The starting design is a 121-residue nanobody against the protein component of bacterial ribonuclease P.

Target: MIGIKVKGSFRFTKKQRITYPQDFRRVMKLGRRLSSQNFVLFLKRNDHLFHRLGVVIKKEIGPATFRNRMKRYLREFFRLHRHQIKGSYDIILMVKKGCSINRYQEAEEELKKLFVI

Starting nanobody: EVQLVESGGGTVQPGGSLRLSCEVSGTIKDIIDMGWDRQAPGKQRELVATIYSDGKTDYADSVKGRFAISRDKDKNTVYLEMNNLKPEDTAVYYCDVLYISSSGNRLVRSWGQGTQVTVSS

In silico complex, binder last:
């Protein structure tokens, strides 16, 4: 039985994503807001019993290759670290204008400071 | 930084009750949730109960119906009423708080030093 009770799988499934526009609007309007240099964090309690991630990257932030890379960084951060965040929250990460992050480690360092993990 | 001070732990017989308290002090902008974790010897720390700023509560399946979390609206104090205690409830119980730092730019979870609960048969 030891090791079989591993809670907090590192897998990031589709149900752990915020997908509906109305959910994005609700979290961004009614949730709590924090900012770092390159990201805005929106946080609102949910009833799903697990964290969900939404990512917002507007087209003016950069070319599609940059936006897709940032999306992968934010999803990877969530996959690796969500179990360090107790509770059940809808979490939206928005990339700010002027973001110059080029490596996952840069995103991770900033997000660890924002989440204090 | 914040300080969390737990009290109310102790030793009881199976079937007994305890009430844990935790006062959170310090400079913070906003409290997101408060709660209790526990860690038994040789086991991983596990969630026991959470109370959110909107008043909603969540419980681990193992304590549902036996434990009740509450908070004082006027103080940053959270309580855990533990009833019908069993030997498997023996653990160190940690108060925790998720909050927005006074600067408004950090989401921080802090834990207390813990209080021992022992249920001996």
């Amino acid at each position: 039985m030891i090791g079989i009770k591993v809670k907090g799988s590192f897998r990031f499934t589709k149900k752990q994503r915020i997908t509906y526009p109305q959910d994005f609007r609700r979290v961004m309007k009614l949730g709590r807001r924090l900012s770092s240099q390159n990201f805005v964090l929106f946080l609102k309690r949910n009833d799903h019993l697990f964290h969900r991630l939404g990512v917002v990257i507007k087209k003016e932030i950069g070319p599609a290759t940059f936006r897709n890379r940032m999306k992968r960084y934010l999803r990877e951060f969530f996959r690796l670290h969500r179990h360090q965040i107790k509770g059940s929250y809808d979490i939206i990460l928005m990339v700010k204008k002027g973001c110059s992050i080029n490596r996952y480690q840069e995103a991770e360092e900033e997000l660890k400071k924002l989440f204090v993990i | 930084e914040v300080q969390l001070v737990e009290s109310g732990g102790g030793t009881v017989q199976p079937g007994g009750s305890l009430r844990l308290s935790c006062e959170v002090s310090g400079t913070i902008k906003d409290i997101i949730d408060m709660g209790w974790d526990r860690q038994a010897p040789g086991k991983q720390r596990e969630l026991v109960a959470t109370i959110y700023s909107d008043g909603k509560t969540d419980y681990a399946d193992s304590v549902k119906g036996r434990f009740a979390i509450s908070r004082d609206k006027d103080k940053n104090t959270v309580y855990l009423e533990m009833n019908n205690l069993k030997p498997e409830d023996t653990a160190v119980y940690y108060c925790d708080v998720l909050y927005i730092s006074s600067s408004g730019n950090r989401l921080v979870r802090s834990w207390g030093q813990g209080t021992q609960v022992t249920v001996s048969s």

Numbering runs sequentially along each chain, not by an antibody scheme. All structures and outcomes here are computed predictions, untested by experiment.

The nanobody sits against several target strands and the neighbouring helix and loops. Its D30 (CDR1) and S53 (CDR2) hold target R32, D54 pairs with target R45, and D37 and D96 pair with target K86. Binder I32, Y52 and L98 rest on target Y89, while L107 in CDR3 lies against target L43 and F115.

## Variant 1

If the binder takes D to E at position 33, L to F at 98 and V to R at 108, it is predicted to bind much less strongly. No reliable pose emerges. Binder D33 and L98 both meet target Y89 in the starting design, so enlarging them may crowd it, though placing a charge beside target V116 could also hurt.

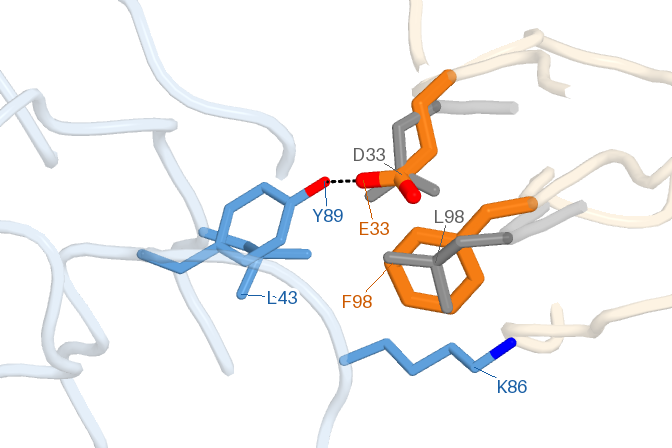
D to E at 33 and L to F at 98 near target L43, K86 and Y89, with old side chains gray, new ones orange and target residues blue. Dashes in these pictures mark polar contacts in a single prediction; the description keeps to bonds found in a majority of the models.

## Variant 2

With L to K at position 98, the binder likely ranks above the starting design. The leucine rests on target Y89, whereas the lysine only grazes target F115, and the pose shifts. Binder D33 leaves target Y89 to pair with target K86, which D37 releases, and binder N105 gains a backbone hydrogen bond with target S35. The benefit probably comes from this reseating. K98 is carried forward.

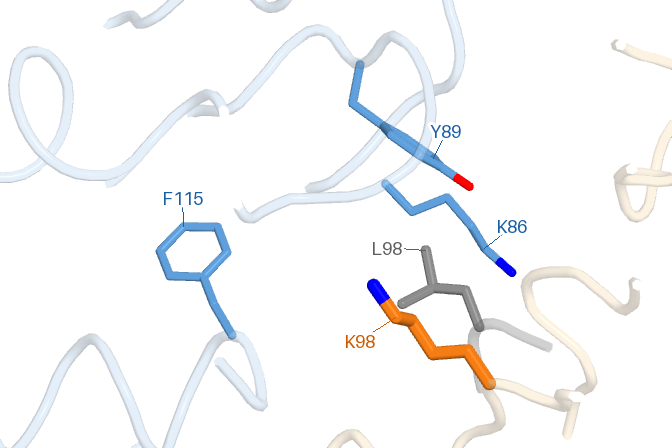
L to K at 98, with target K86, Y89 and F115.

## Variant 3

Y to R at position 52, D to Q at 54, N to S at 105 and V to F at 108 give a large predicted loss in affinity. The model cannot place this binder reliably. The CDR2 swaps remove a ring and an acid from target R45 and bring a positive charge nearby, a plausible but unisolated cause.

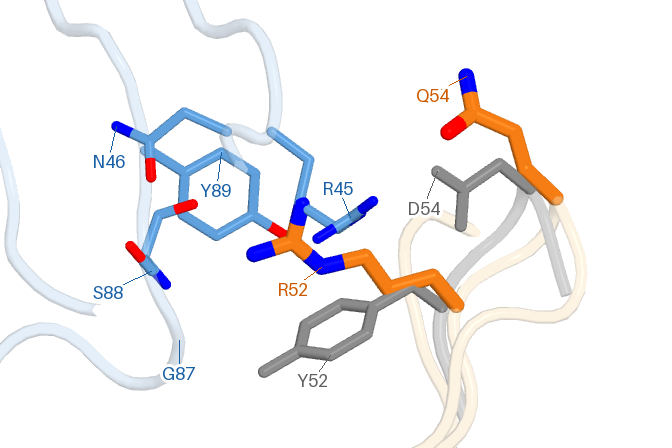
Y to R at 52 and D to Q at 54, overlaid on the earlier pose near target R45, G87 and Y89.

## Variant 4

Swapping D to Y at position 33, D to S at 54 and L to V at 107 is expected to weaken binding greatly. No dependable pose forms. The lost acids pair with target K86 and R45 in the best design so far, and valine may be too short to replace leucine against target L34 and V116.

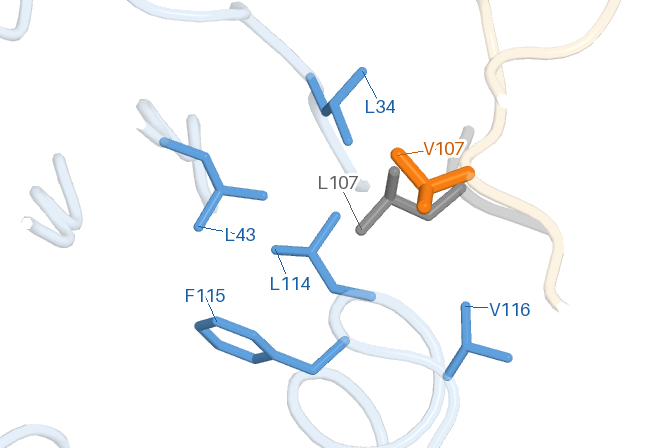
L to V at 107, overlaid on the earlier pose near target L34, L43 and V116.

## Variant 5

With I to Y at position 32 and N to T at 105, the binder likely ranks far below the best design so far. Its placement becomes uncertain. Binder I32 fits against target R32 and Y89, where a tyrosine may lack room. Position 105 bonds through its backbone, which a branched threonine could also disturb.

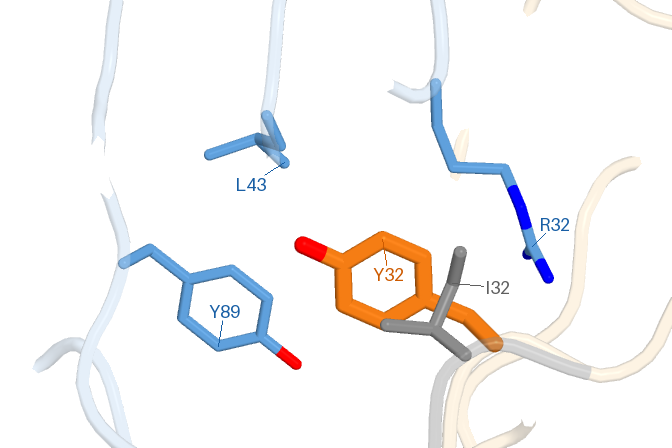
I to Y at 32, with target R32, L43 and Y89.

## Variant 6

I to L at position 31, I to V at 32 and Y to I at 52 bring a steep drop in computed affinity. There is no trustworthy pose. Binder I31 has little contact to lose, but the other swaps shrink side chains covering target R32, R45, G87 and Y89, perhaps leaving gaps.

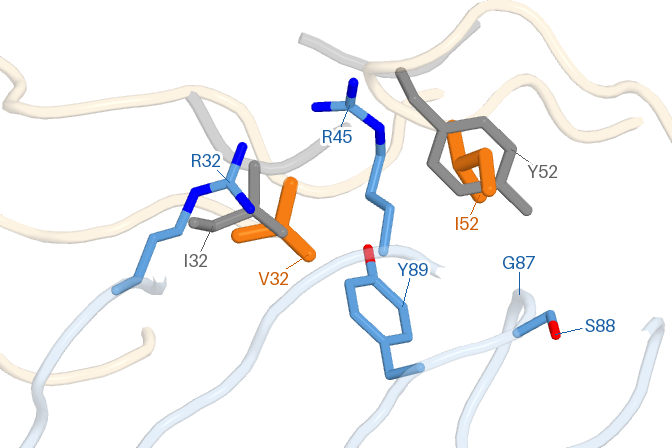
Y to I at 52 and I to V at 32, with target R32, R45, G87 and Y89.

## Variant 7

Given Y to F at position 52, S to D at 101 and N to R at 105, the binder is predicted to bind more strongly. Without its hydroxyl, the ring stays on target R45 and G87 but trades Y89 for K86. Position 101 makes no steady contact either way, and 105 keeps its backbone bond to target S35. Binder K98 now hydrogen bonds to the backbone of target F115, while D33 loses its salt bridge. The credit cannot be divided, and all three swaps carry forward.

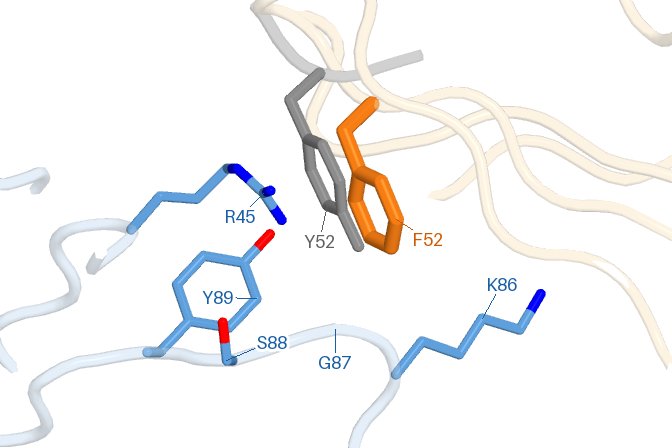
Y to F at 52, with target R45, K86, G87 and Y89.

## Variant 8

With I to V at position 31, S to N at 53, K to L at 98 and V to L at 108, the binder likely ranks well below the best design so far. The model finds no convincing pose. Leucine cannot donate the lysine's hydrogen bond to target F115, and asparagine may not reproduce the serine's bond to target R32. The other two positions have only light contacts to lose.

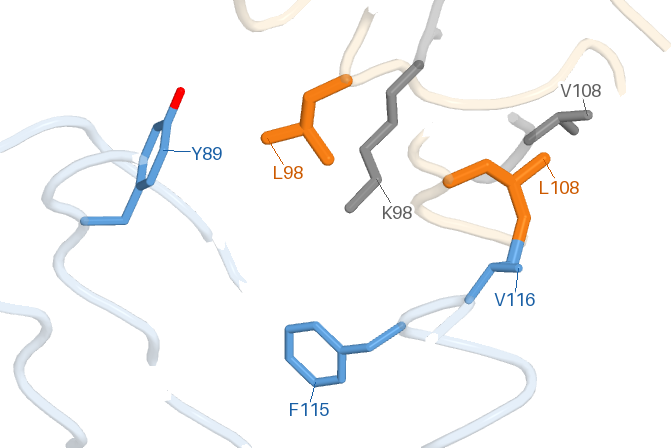
K to L at 98 and V to L at 108, with target Y89, F115 and V116.

## Variant 9

I to W at position 31, K to G at 56, R to S at 106 and L to M at 107 yield a predicted gain in affinity. Position 31 goes from brushing target R32 to bonding with it through the backbone. Glycine removes a positive charge near target R45, at the cost of a salt bridge to target D47. Flexible methionine adds target L43 to the leucine's contacts with L34 and F115, while position 106 stays peripheral. Less repulsion and fuller packing may both help. All four are kept.

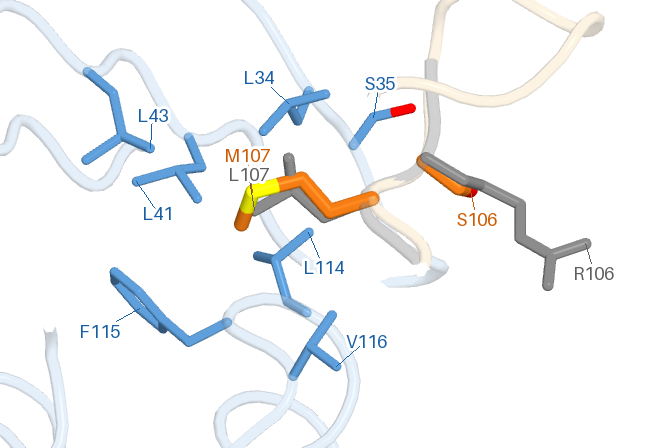
L to M at 107 and R to S at 106, with target L34, S35, L43 and F115.

## Variant 10

If the binder takes R to S at position 105 and S to N at 106, it is expected to bind less strongly. Position 105 keeps its backbone bond to target S35, and 106 still only skims target L34 and S35. These local contacts don't explain the drop. Elsewhere, binder D33 loses the salt bridge to target K86 that it regains in variant 9.

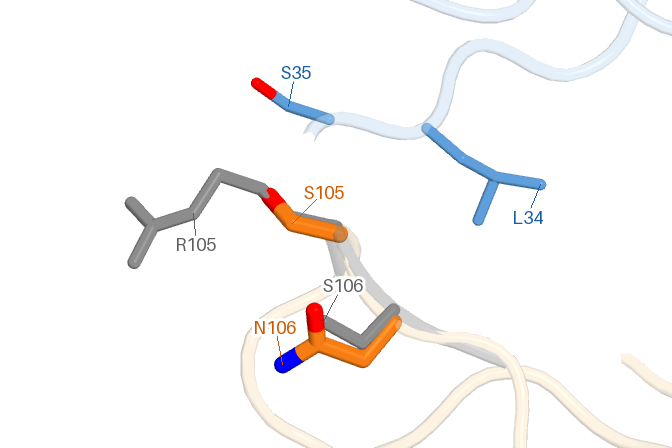
R to S at 105 and S to N at 106, with target L34 and S35.

## Variant 11

With F to W at position 52, the binder likely falls far below the best design so far. This swap alone leaves no reliable pose. The phenylalanine nestles against target R45, K86 and G87, a space that seems too tight for a double ring.

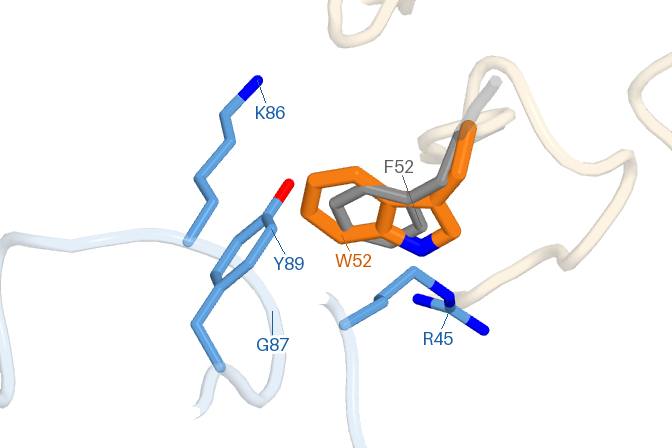
F to W at 52, with target R45, K86, G87 and Y89.

## Variant 12

R to N at position 105 and S to K at 106 raise the computed affinity. The restored asparagine keeps the backbone bond to target S35. The long lysine adds a hydrogen bond to that residue's backbone, where serine makes only light contact, and this is the likeliest benefit. Binder D33 loses its salt bridge as in variant 10, so that loss alone probably doesn't decide the outcome. Both swaps carry forward.

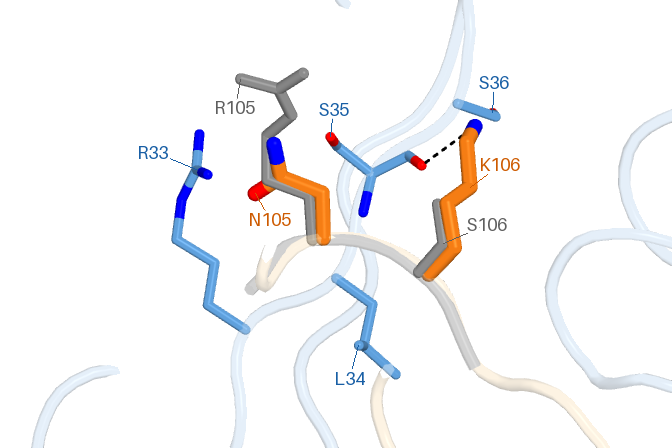
R to N at 105 and S to K at 106, with target L34, S35 and S36.

## Variant 13

Swapping T to I at position 50, D to Y at 54 and R to L at 109 is predicted to make binding much weaker. The pose is unresolved. Binder T50 and R109 both sit near target K86, and removing the arginine should ease repulsion there. Losing the salt bridge from binder D54 to target R45 is the more obvious suspect.

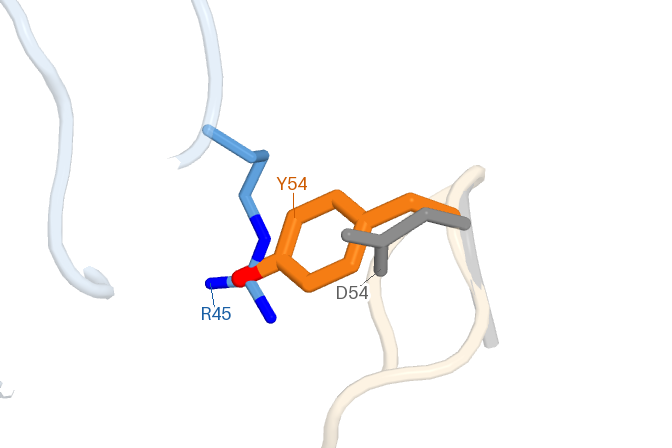
D to Y at 54, overlaid on the earlier pose beside target R45.

## Variant 14

With D to E at position 33 and D to Y at 54, the binder likely ranks far beneath the best design so far. The pose moves: position 54 leaves target R45 for H81, and 33 drifts from target K86 toward L80. Binder F52, D96 and M107 lose their holds on target R45, K86 and L43, respectively. This suggests D54 helps anchor the pose, although it doesn't change alone.

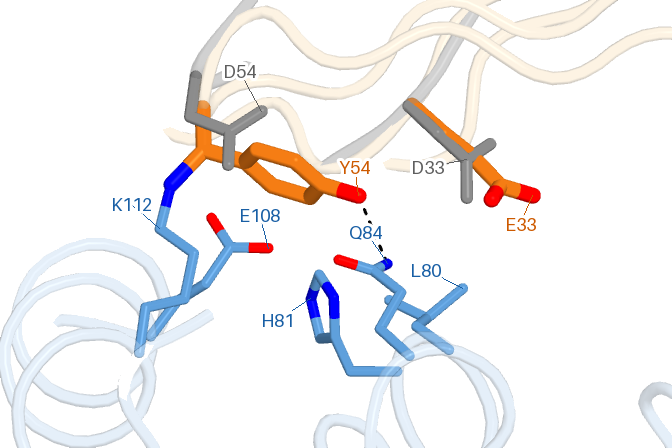
D to Y at 54 and D to E at 33 near target L80 and H81, with the old binder overlaid on the new pose.

## Variant 15

K to W at position 98, G to Y at 104, K to Y at 106 and V to Y at 108 cause a large modelled loss in affinity. No credible pose remains. Both lysines that bond to the target backbone, at F115 and S35, disappear, and four new aromatics may overfill the space around CDR3.

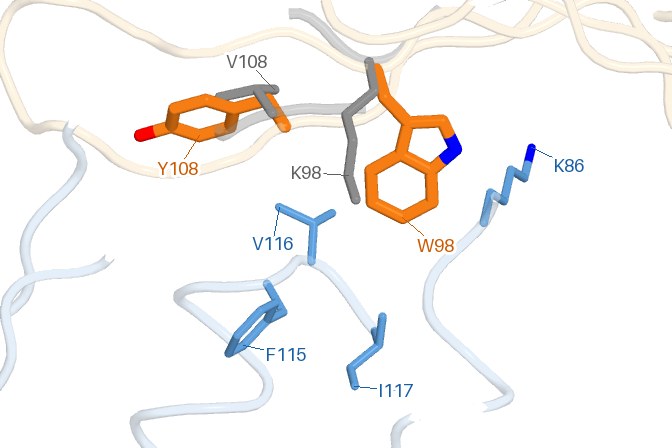
K to W at 98 and V to Y at 108, overlaid on the earlier pose near target K86, F115 and V116.

## Variant 16

Given D to E at position 33 and F to T at 52, the binder is expected to bind far less strongly. Both new residues lie against target K86, but threonine lacks the ring's contacts with target R45 and G87. Binder S53 switches from target R32 to R45, and binder W31 and I32 also let go of R32. A new salt bridge from binder D58 to target K86 apparently cannot compensate.

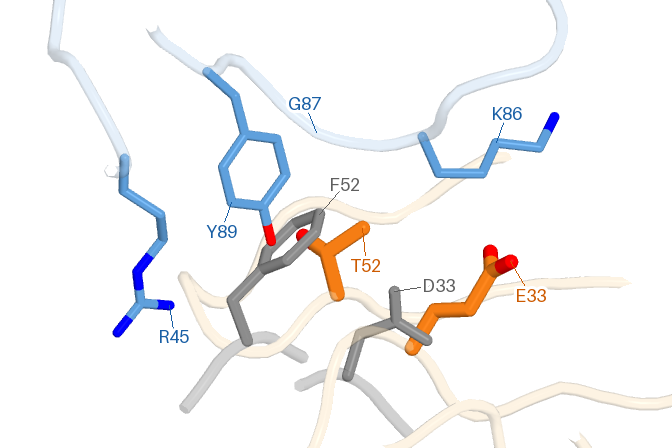
F to T at 52 and D to E at 33, with target R45, K86, G87 and Y89.

## What the predictions favor

The best design overall is variant 12, predicted to bind far better than the start, with a confidently modelled interface. It differs from the start by W31, F52, G56, K98, D101, K106 and M107.

Final nanobody: EVQLVESGGGTVQPGGSLRLSCEVSGTIKDWIDMGWDRQAPGKQRELVATIFSDGGTDYADSVKGRFAISRDKDKNTVYLEMNNLKPEDTAVYYCDVKYIDSSGNKMVRSWGQGTQVTVSS

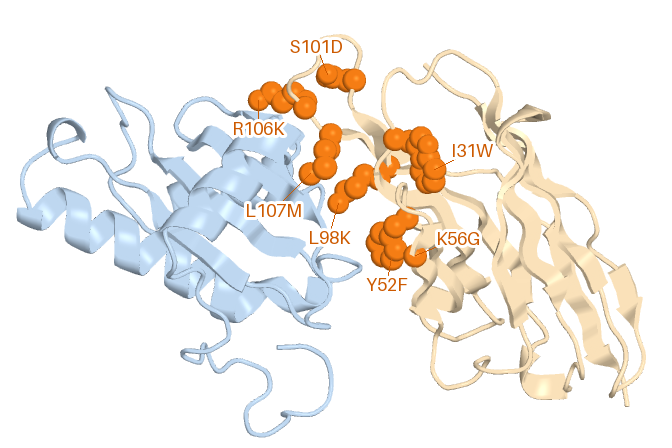
The final complex, with the target pale blue, the binder pale orange and changed side chains as orange spheres.

The predictions favor acids facing the target's basic residues: binder D30 for R32, D54 for R45 and D96 for K86. Binder S53 and the backbone at 31 also hydrogen bond to target R32. Packing comes from mid-sized hydrophobic side chains, with binder I32 and I100 on target R32, a single aromatic ring at 52, and M107 across target L34, L43 and F115. Exposed target backbone suits long hydrogen-bond donors, namely binder K98 at F115 and K106 at S35, while position 105 bonds through its own backbone with several different side chains.

The clearest thing to avoid is tryptophan at 52. The predictions also disfavor losing that ring, replacing D54 or D33, resizing I32 and filling CDR3 with aromatics, though those swaps appear only in combinations.